Interviewer: What is the target?

Designer: A protein from a Marinimicrobia bacterium, annotated as nicotinic acid mononucleotide adenyltransferase, possibly just one domain of it.

Interviewer: The target sequence is: MRNYLIISLLFLSVGFCQQIIHTTAYENGNIKSITYYNKTRNGLEKVKYEQYYKNGQKMEEITFKDDKQVGKWTFYNIDGSVRGVIEY

The starting binder, a nanobody numbered sequentially along its chain, is: QVQLVESGGGLVQAGGSLRLSCAASRSVSSAIRMGWYRQAPGKQRELVADILIGGSTNYADSVKGRFTIARDNAKNTAYLQMNSLKPEDTAVYYCNAVKYLGGRVELWGQGTQVTVSS

Structure prediction before any mutation:
Amino acid sequence: MRNYLIISLLFLSVGFCQQIIHTTAYENGNIKSITYYNKTRNGLEKVKYEQYYKNGQKMEEITFKDDKQVGKWTFYNIDGSVRGVIEY
Amino acid sequence: QVQLVESGGGLVQAGGSLRLSCAASRSVSSAIRMGWYRQAPGKQRELVADILIGGSTNYADSVKGRFTIARDNAKNTAYLQMNSLKPEDTAVYYCNAVKYLGGRVELWGQGTQVTVSS
Repeated sequence: MRNYLIISLLFLSVGFCQQIIHTTAYENGNIKSITYYNKTRNGLEKVKYEQYYKNGQKMEEITFKDDKQVGKWTFYNIDGSVRGVIEY
Repeated sequence: QVQLVESGGGLVQAGGSLRLSCAASRSVSSAIRMGWYRQAPGKQRELVADILIGGSTNYADSVKGRFTIARDNAKNTAYLQMNSLKPEDTAVYYCNAVKYLGGRVELWGQGTQVTVSS
């Protein structure tokens, strides 16, 4: 499967941490995924991941800390209704 | 490295049944989602069914009531029971698993052909 990777970088510079955002898109141009990183003194740390359906609706919202599952993970049906929630 | 291998495809008459299996080379018990997609000639790959780690299932409208997805983490396997098969179910079926280890990791099988003749 060929994936089209679109990388968008947004810097929030407040003198401490910078957040970097990586996006991918479907062939129709709609957002497929967004990965959020915090820039730390030790490099990039993945902190959040969002996946989308081809129609633009959110499929899942996932959070991490120290490479571990944390927080509330939410999964959606294609119609936007909540399908499931897992709390870590 | 985890590899996913599909089996159980083949040629079947309309109205018949097949059970697809997706075996993982290593544990997929941490996979938050396992599922099946299909791609018919000239069409885009579409979701058929998936199952969350908590047991919640989702089905494409075209297969609801006919297909059933299940997972057996002890056997590192997912199953798709396909009943009342129709010629329009003809496609290559792909197993998919999603894991989160420092980020989202998506795994795909090589696919298995299902052909439903009228």

Where is the site?

Designer: Mostly on the target's strands, which display aromatic residues such as Tyr49, Trp73 and Phe75 alongside charged Glu60 and Arg83. All structures and outcomes here are computed, so experiments might show something different.

Interviewer: Round one is L52V, in CDR2. What happens?

Designer: The variant is a poorer predicted binder. The binder's Leu52 rests against the target's Phe75 and Arg83, and with valine there is no reliable pose. The shorter, branched side chain probably cannot fill the same space.

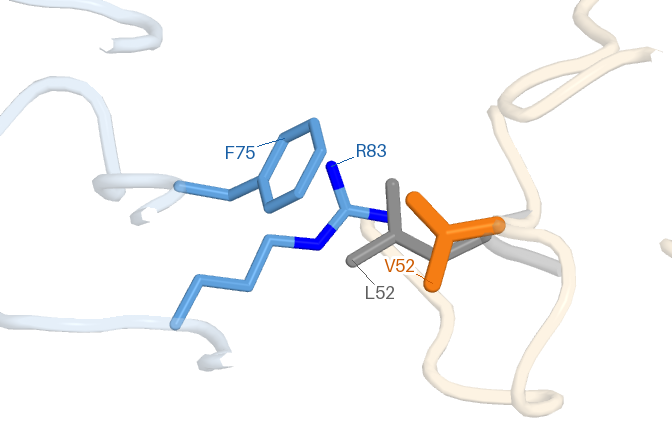
L52V overlaid on the earlier pose near Phe75 and Arg83, with the old side chain gray, the new one orange and target residues blue. These views use one predicted model apiece and draw its polar contacts as dashes; some don't hold up in repeat predictions, and the text doesn't count them.

Interviewer: What about R33H+L52W+R104F, across all three CDRs?

Designer: Predicted affinity decreases, and the binder's placement becomes uncertain. Both arginines form salt bridges with the target's Glu60, which phenylalanine cannot do and a mostly neutral histidine is unlikely to. Tryptophan also adds bulk at 52, so no single replacement can be blamed.

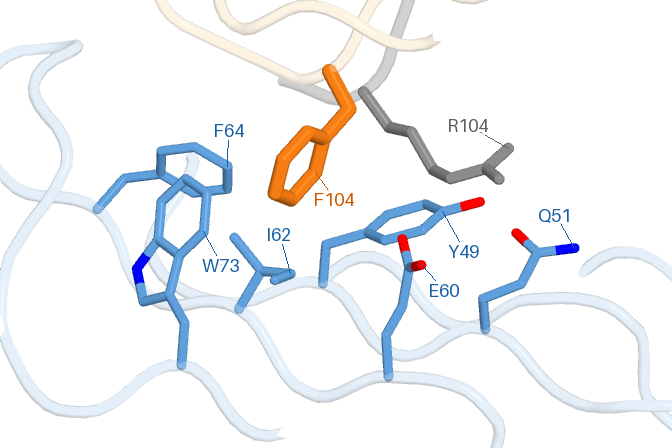
R104F overlaid on the earlier pose, with target residues including Tyr49, Gln51 and Glu60.

Interviewer: And R104N alone, in CDR3?

Designer: It underperforms in silico. Besides pairing with Glu60, the binder's Arg104 lies against the target's Tyr49 and hydrogen-bonds to Gln51. Asparagine gives no dependable pose, plausibly because it lacks both the reach and the charge.

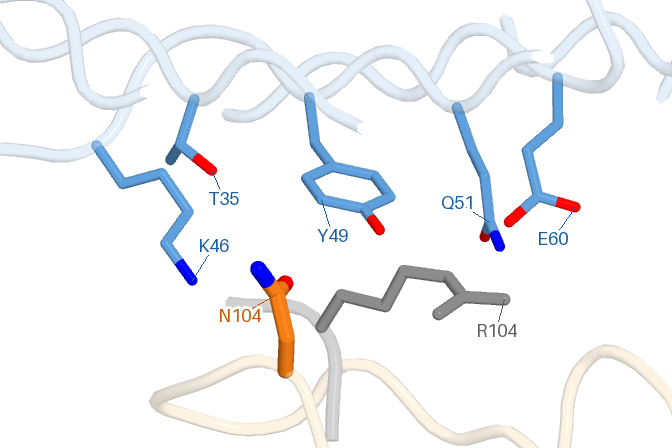
R104N with target residues including Tyr49, Gln51 and Glu60.

Interviewer: How does I51D, in CDR2, fare?

Designer: Predicted affinity is essentially unchanged. Isoleucine and aspartate both only graze the target's Arg83, so the added negative charge finds no salt bridge. The starting design remains the running best.

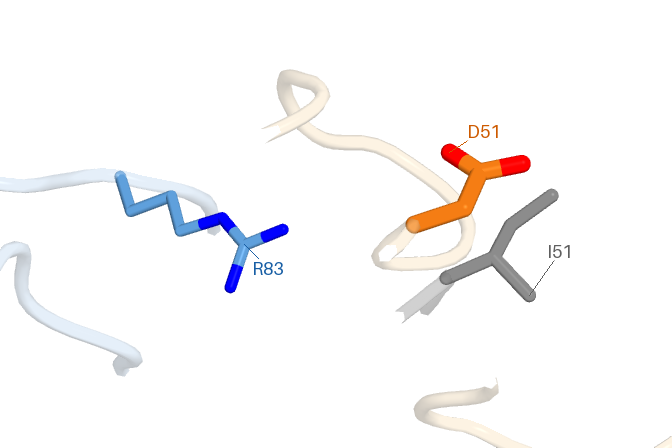
I51D beside the target's Arg83.

Interviewer: What does I53S do in the same loop?

Designer: The modelled interface improves, making this the running best. The binder's Ile53 only brushes the target's Ile86, and serine makes no lasting contact. Elsewhere, binder Gln44 settles against target Glu27, while binder Leu47 packs against target Tyr53 and Asn58 hydrogen-bonds to it. The binder's Asp50 loses a backbone hydrogen bond with Arg83. Removing a bulky side chain at the edge may let the nanobody seat differently.

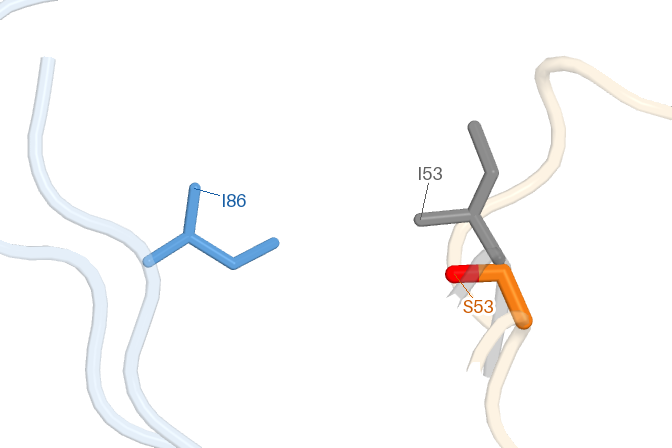
I53S beside the target's Ile86.

Interviewer: Next is Y100P, in CDR3.

Designer: That is a better predicted binder, and it is carried forward. The binder's Tyr100 lies against the target's Tyr49, Ile62, Phe64 and Trp73 and hydrogen-bonds to Glu60. Proline instead nestles against Trp73 and Tyr88. Binder Gly103 gains a backbone-to-backbone hydrogen bond with target Lys68, Asp50 recovers its bond with Arg83, and binder Arg33 trades its Glu60 salt bridge for packing on Phe75. Proline restricts the backbone, so it may favor a loop shape that fits better.

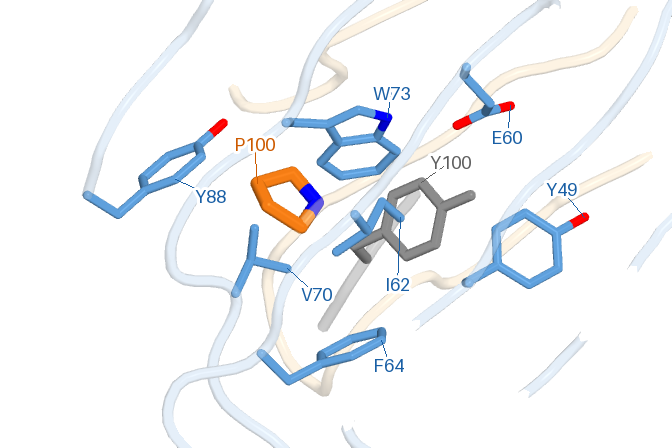
Y100P with target residues including Glu60, Trp73 and Tyr88.

Interviewer: What comes of I32L+L52G+R104N?

Designer: The predicted effect is strongly negative, with no trustworthy pose. The binder's Ile32, in CDR1, sits against the target's Trp73, Phe75 and Ile86, and leucine changes its shape. Glycine removes the side chain at 52, and R104N is already unfavorable alone in an earlier design. Their individual shares cannot be separated.

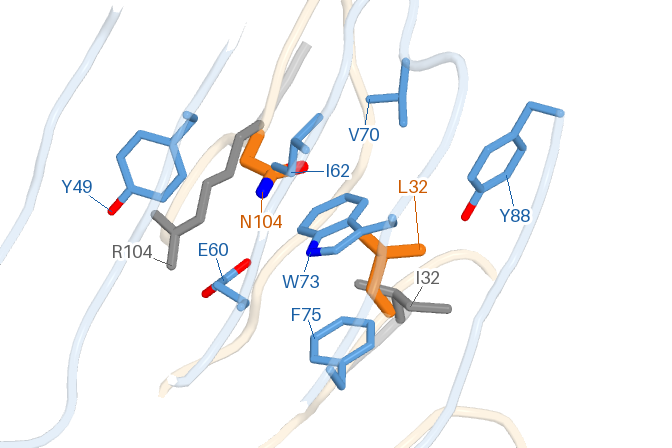
I32L and R104N overlaid on the earlier pose, with target residues including Glu60, Trp73 and Phe75.

Interviewer: And S56N+G103Q, in CDR2 and CDR3?

Designer: Predicted affinity decreases sharply. The binder's Ser56 hydrogen-bonds to the target's Arg83, and Gly103 pairs with the backbone of Lys68. With the replacements, no convincing pose emerges. Larger side chains could disturb either close approach.

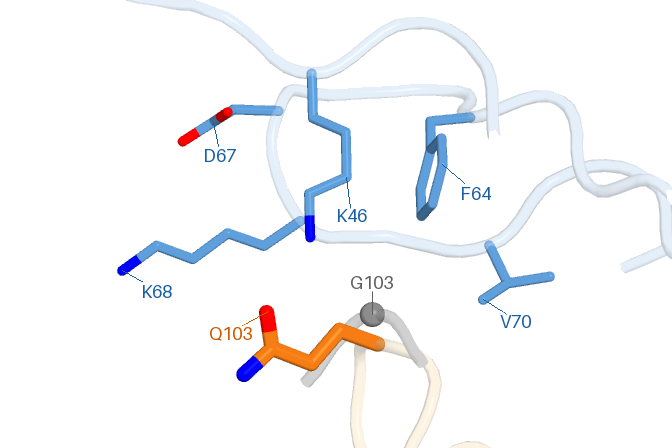
G103Q with target residues including Asp67, Lys68 and Val70.

Interviewer: What about N58A, in CDR2?

Designer: The predicted effect is neutral, so the running best stands. The binder's Asn58 hydrogen-bonds to the target's Tyr53 and leans on Arg83, whereas alanine merely skims Arg83. Binder Arg104 also loses its bond to target Gln51. These contacts appear dispensable here.

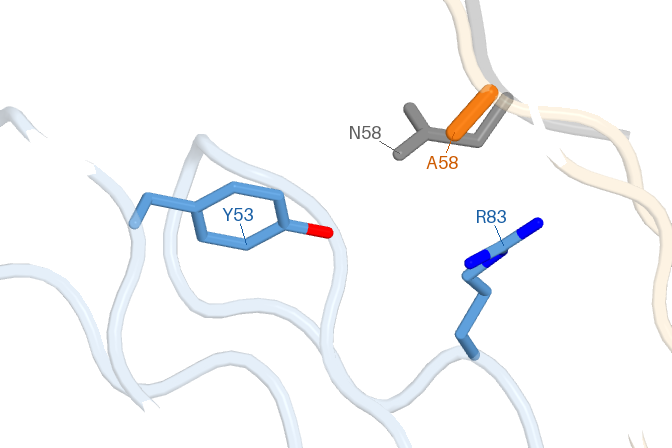
N58A near the target's Tyr53 and Arg83.

Interviewer: Round ten is D50Q, also in CDR2.

Designer: The modelled interface deteriorates greatly. The binder's Asp50 holds the target's Arg83 through a salt bridge and a backbone hydrogen bond, and glutamine leaves the pose unresolved. It is longer and uncharged, which suggests that a short acid matters here.

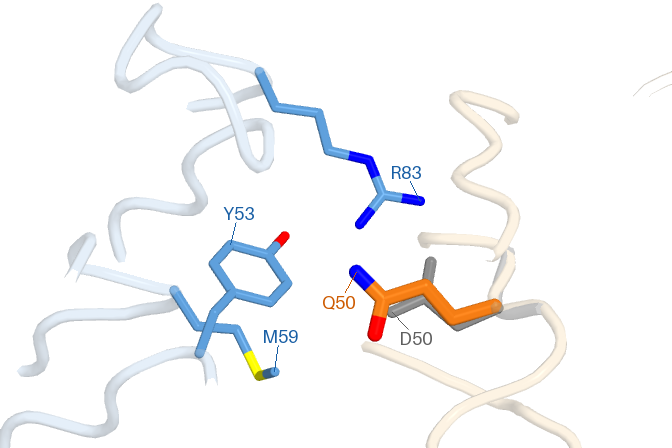
D50Q overlaid on the earlier pose near the target's Tyr53, Met59 and Arg83.

Interviewer: How about R33Y, in CDR1?

Designer: It is a much poorer predicted binder. The binder's Arg33 lies against the target's Phe75, close to the like-charged Arg83. Tyrosine removes that potential repulsion, yet yields no reliable pose. A rigid ring may fit worse than a flexible chain, though the contacts do not settle it.

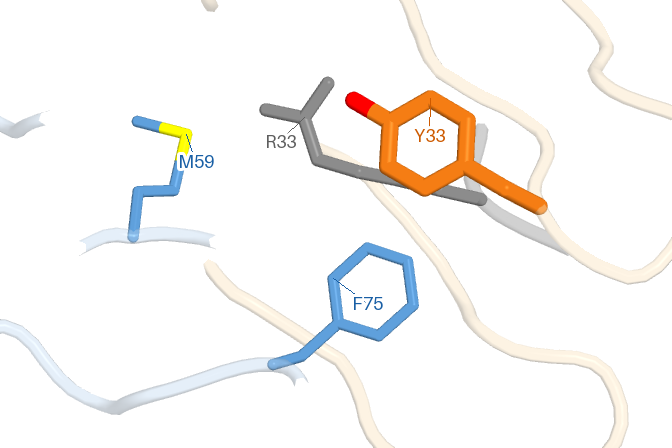
R33Y near the target's Met59 and Phe75.

Interviewer: What happens with I32V+G54S, in CDR1 and CDR2?

Designer: The pair outperforms the running best in silico and takes its place. Binder Val32 keeps isoleucine's contacts with the target's Trp73, Phe75 and Ile86, while neither glycine nor serine at 54 steadily touches the target. The contacts do not explain the gain, and neither replacement is tested alone.

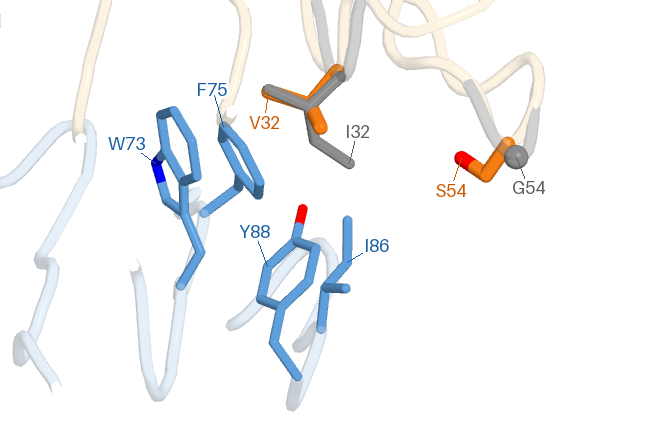
I32V and G54S with the target's Trp73, Phe75, Ile86 and Tyr88.

Interviewer: And P100M+G103R, both in CDR3?

Designer: Predicted affinity decreases steeply, and the pose becomes uncertain. The binder gives up the proline that meets the target's Trp73 and Tyr88, and the glycine that bonds to Lys68. Methionine may loosen the loop, or arginine may crowd it and repel that lysine.

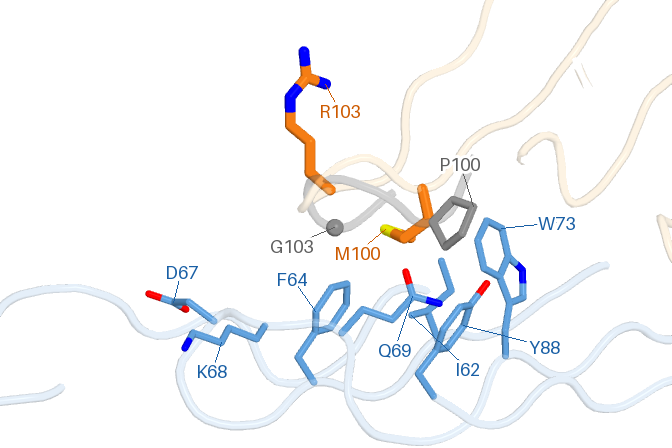
P100M and G103R with target residues including Lys68, Trp73 and Tyr88.

Interviewer: What does L101G do in that loop?

Designer: The modelled interface is about as good as before. Neither leucine nor glycine makes a persistent target contact, which fits that indifference. The running best is retained.

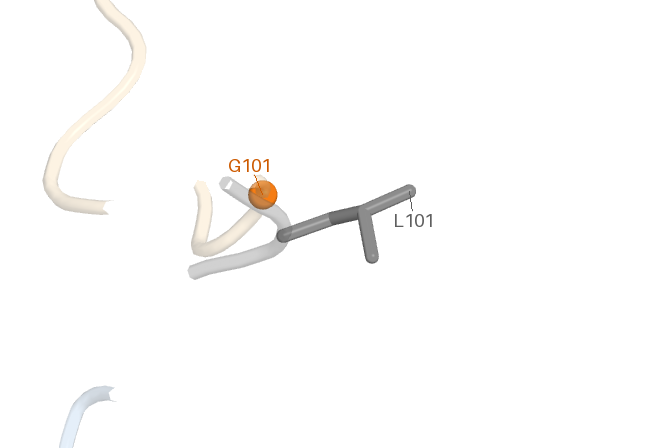
L101G, with no target residue close enough to be drawn.

Interviewer: How does A31M+N58A+L101G fare?

Designer: The predicted effect is positive, and this becomes the running best. Binder positions 31, in CDR1, and 101 lack steady target contacts before and after, while Ala58 again gives up the bond to target Tyr53. The gains lie in the framework: binder Gln44 hydrogen-bonds to the target's Glu27 and Lys54, and binder Arg45 makes a backbone hydrogen bond with Lys54. N58A and L101G are each neutral alone, but A31M is never isolated, so the benefit could come from it or from the combination.

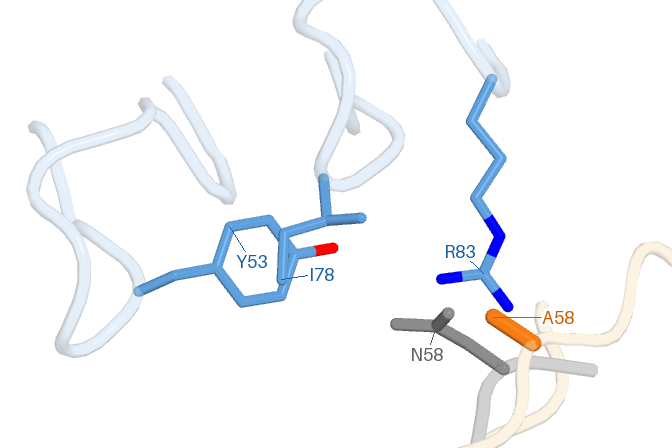
N58A near the target's Tyr53, Ile78 and Arg83.

Interviewer: What about I51E+L52F+T57V, all in CDR2?

Designer: It underperforms badly in silico. Binder Phe52 keeps leucine's contacts with the target's Phe75 and Arg83 and adds Gly84 and Ile86. Glutamate at 51 loses the glancing contact with Arg83, which valine at 57 retains. However, the nanobody adopts a different pose, so a broader footprint at one position need not mean a better fit overall. The cause could be any of the three.

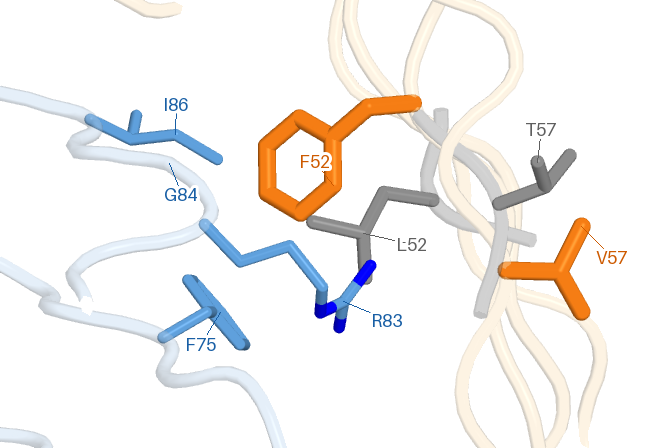
L52F and T57V with the target's Phe75, Arg83, Gly84 and Ile86.

Interviewer: Which design is best overall?

Designer: The one from round fifteen, carrying A31M+I32V+I53S+G54S+N58A+Y100P+L101G. It is a far better predicted binder than the start, with a confidently modelled interface.

Its sequence is: QVQLVESGGGLVQAGGSLRLSCAASRSVSSMVRMGWYRQAPGKQRELVADILSSGSTAYADSVKGRFTIARDNAKNTAYLQMNSLKPEDTAVYYCNAVKPGGGRVELWGQGTQVTVSS

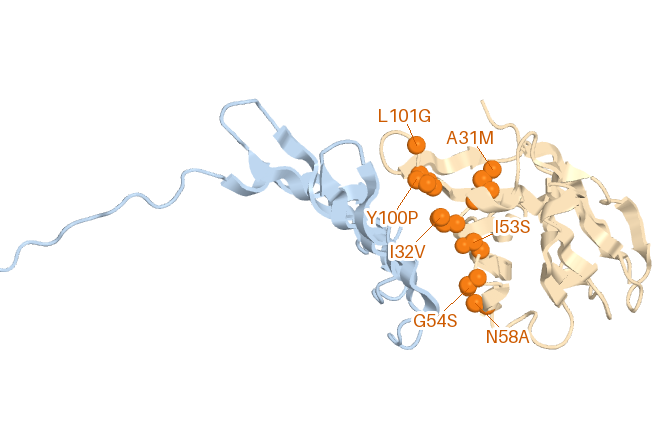
The whole final complex, with the target pale blue, the binder pale orange and side chains that differ from the start as orange spheres.

Interviewer: So what does this target want from a binder?

Designer: The predictions favor compact nonpolar side chains on its aromatic surface: binder Val32, Val98 and Pro100 around target Trp73, and binder Leu52 and the flexible Arg33 against Phe75. They also favor charge pairing, with binder Asp50 opposite target Arg83, supported by Ser56, and the long Arg104 reaching target Glu60, Tyr49 and Gln51. At the edges, the favored design has a small serine at binder position 53, Gly103 against the target's Lys68 backbone, and framework Gln44 and Arg45 bonding to target Lys54.

They disfavor shortening binder Leu52 or Arg104, neutralizing Asp50 and putting tyrosine at 33. Larger residues at 52 or 103 also fare poorly, though only ever in combination with other replacements. Binder positions 58 and 101 appear to need little or no side chain.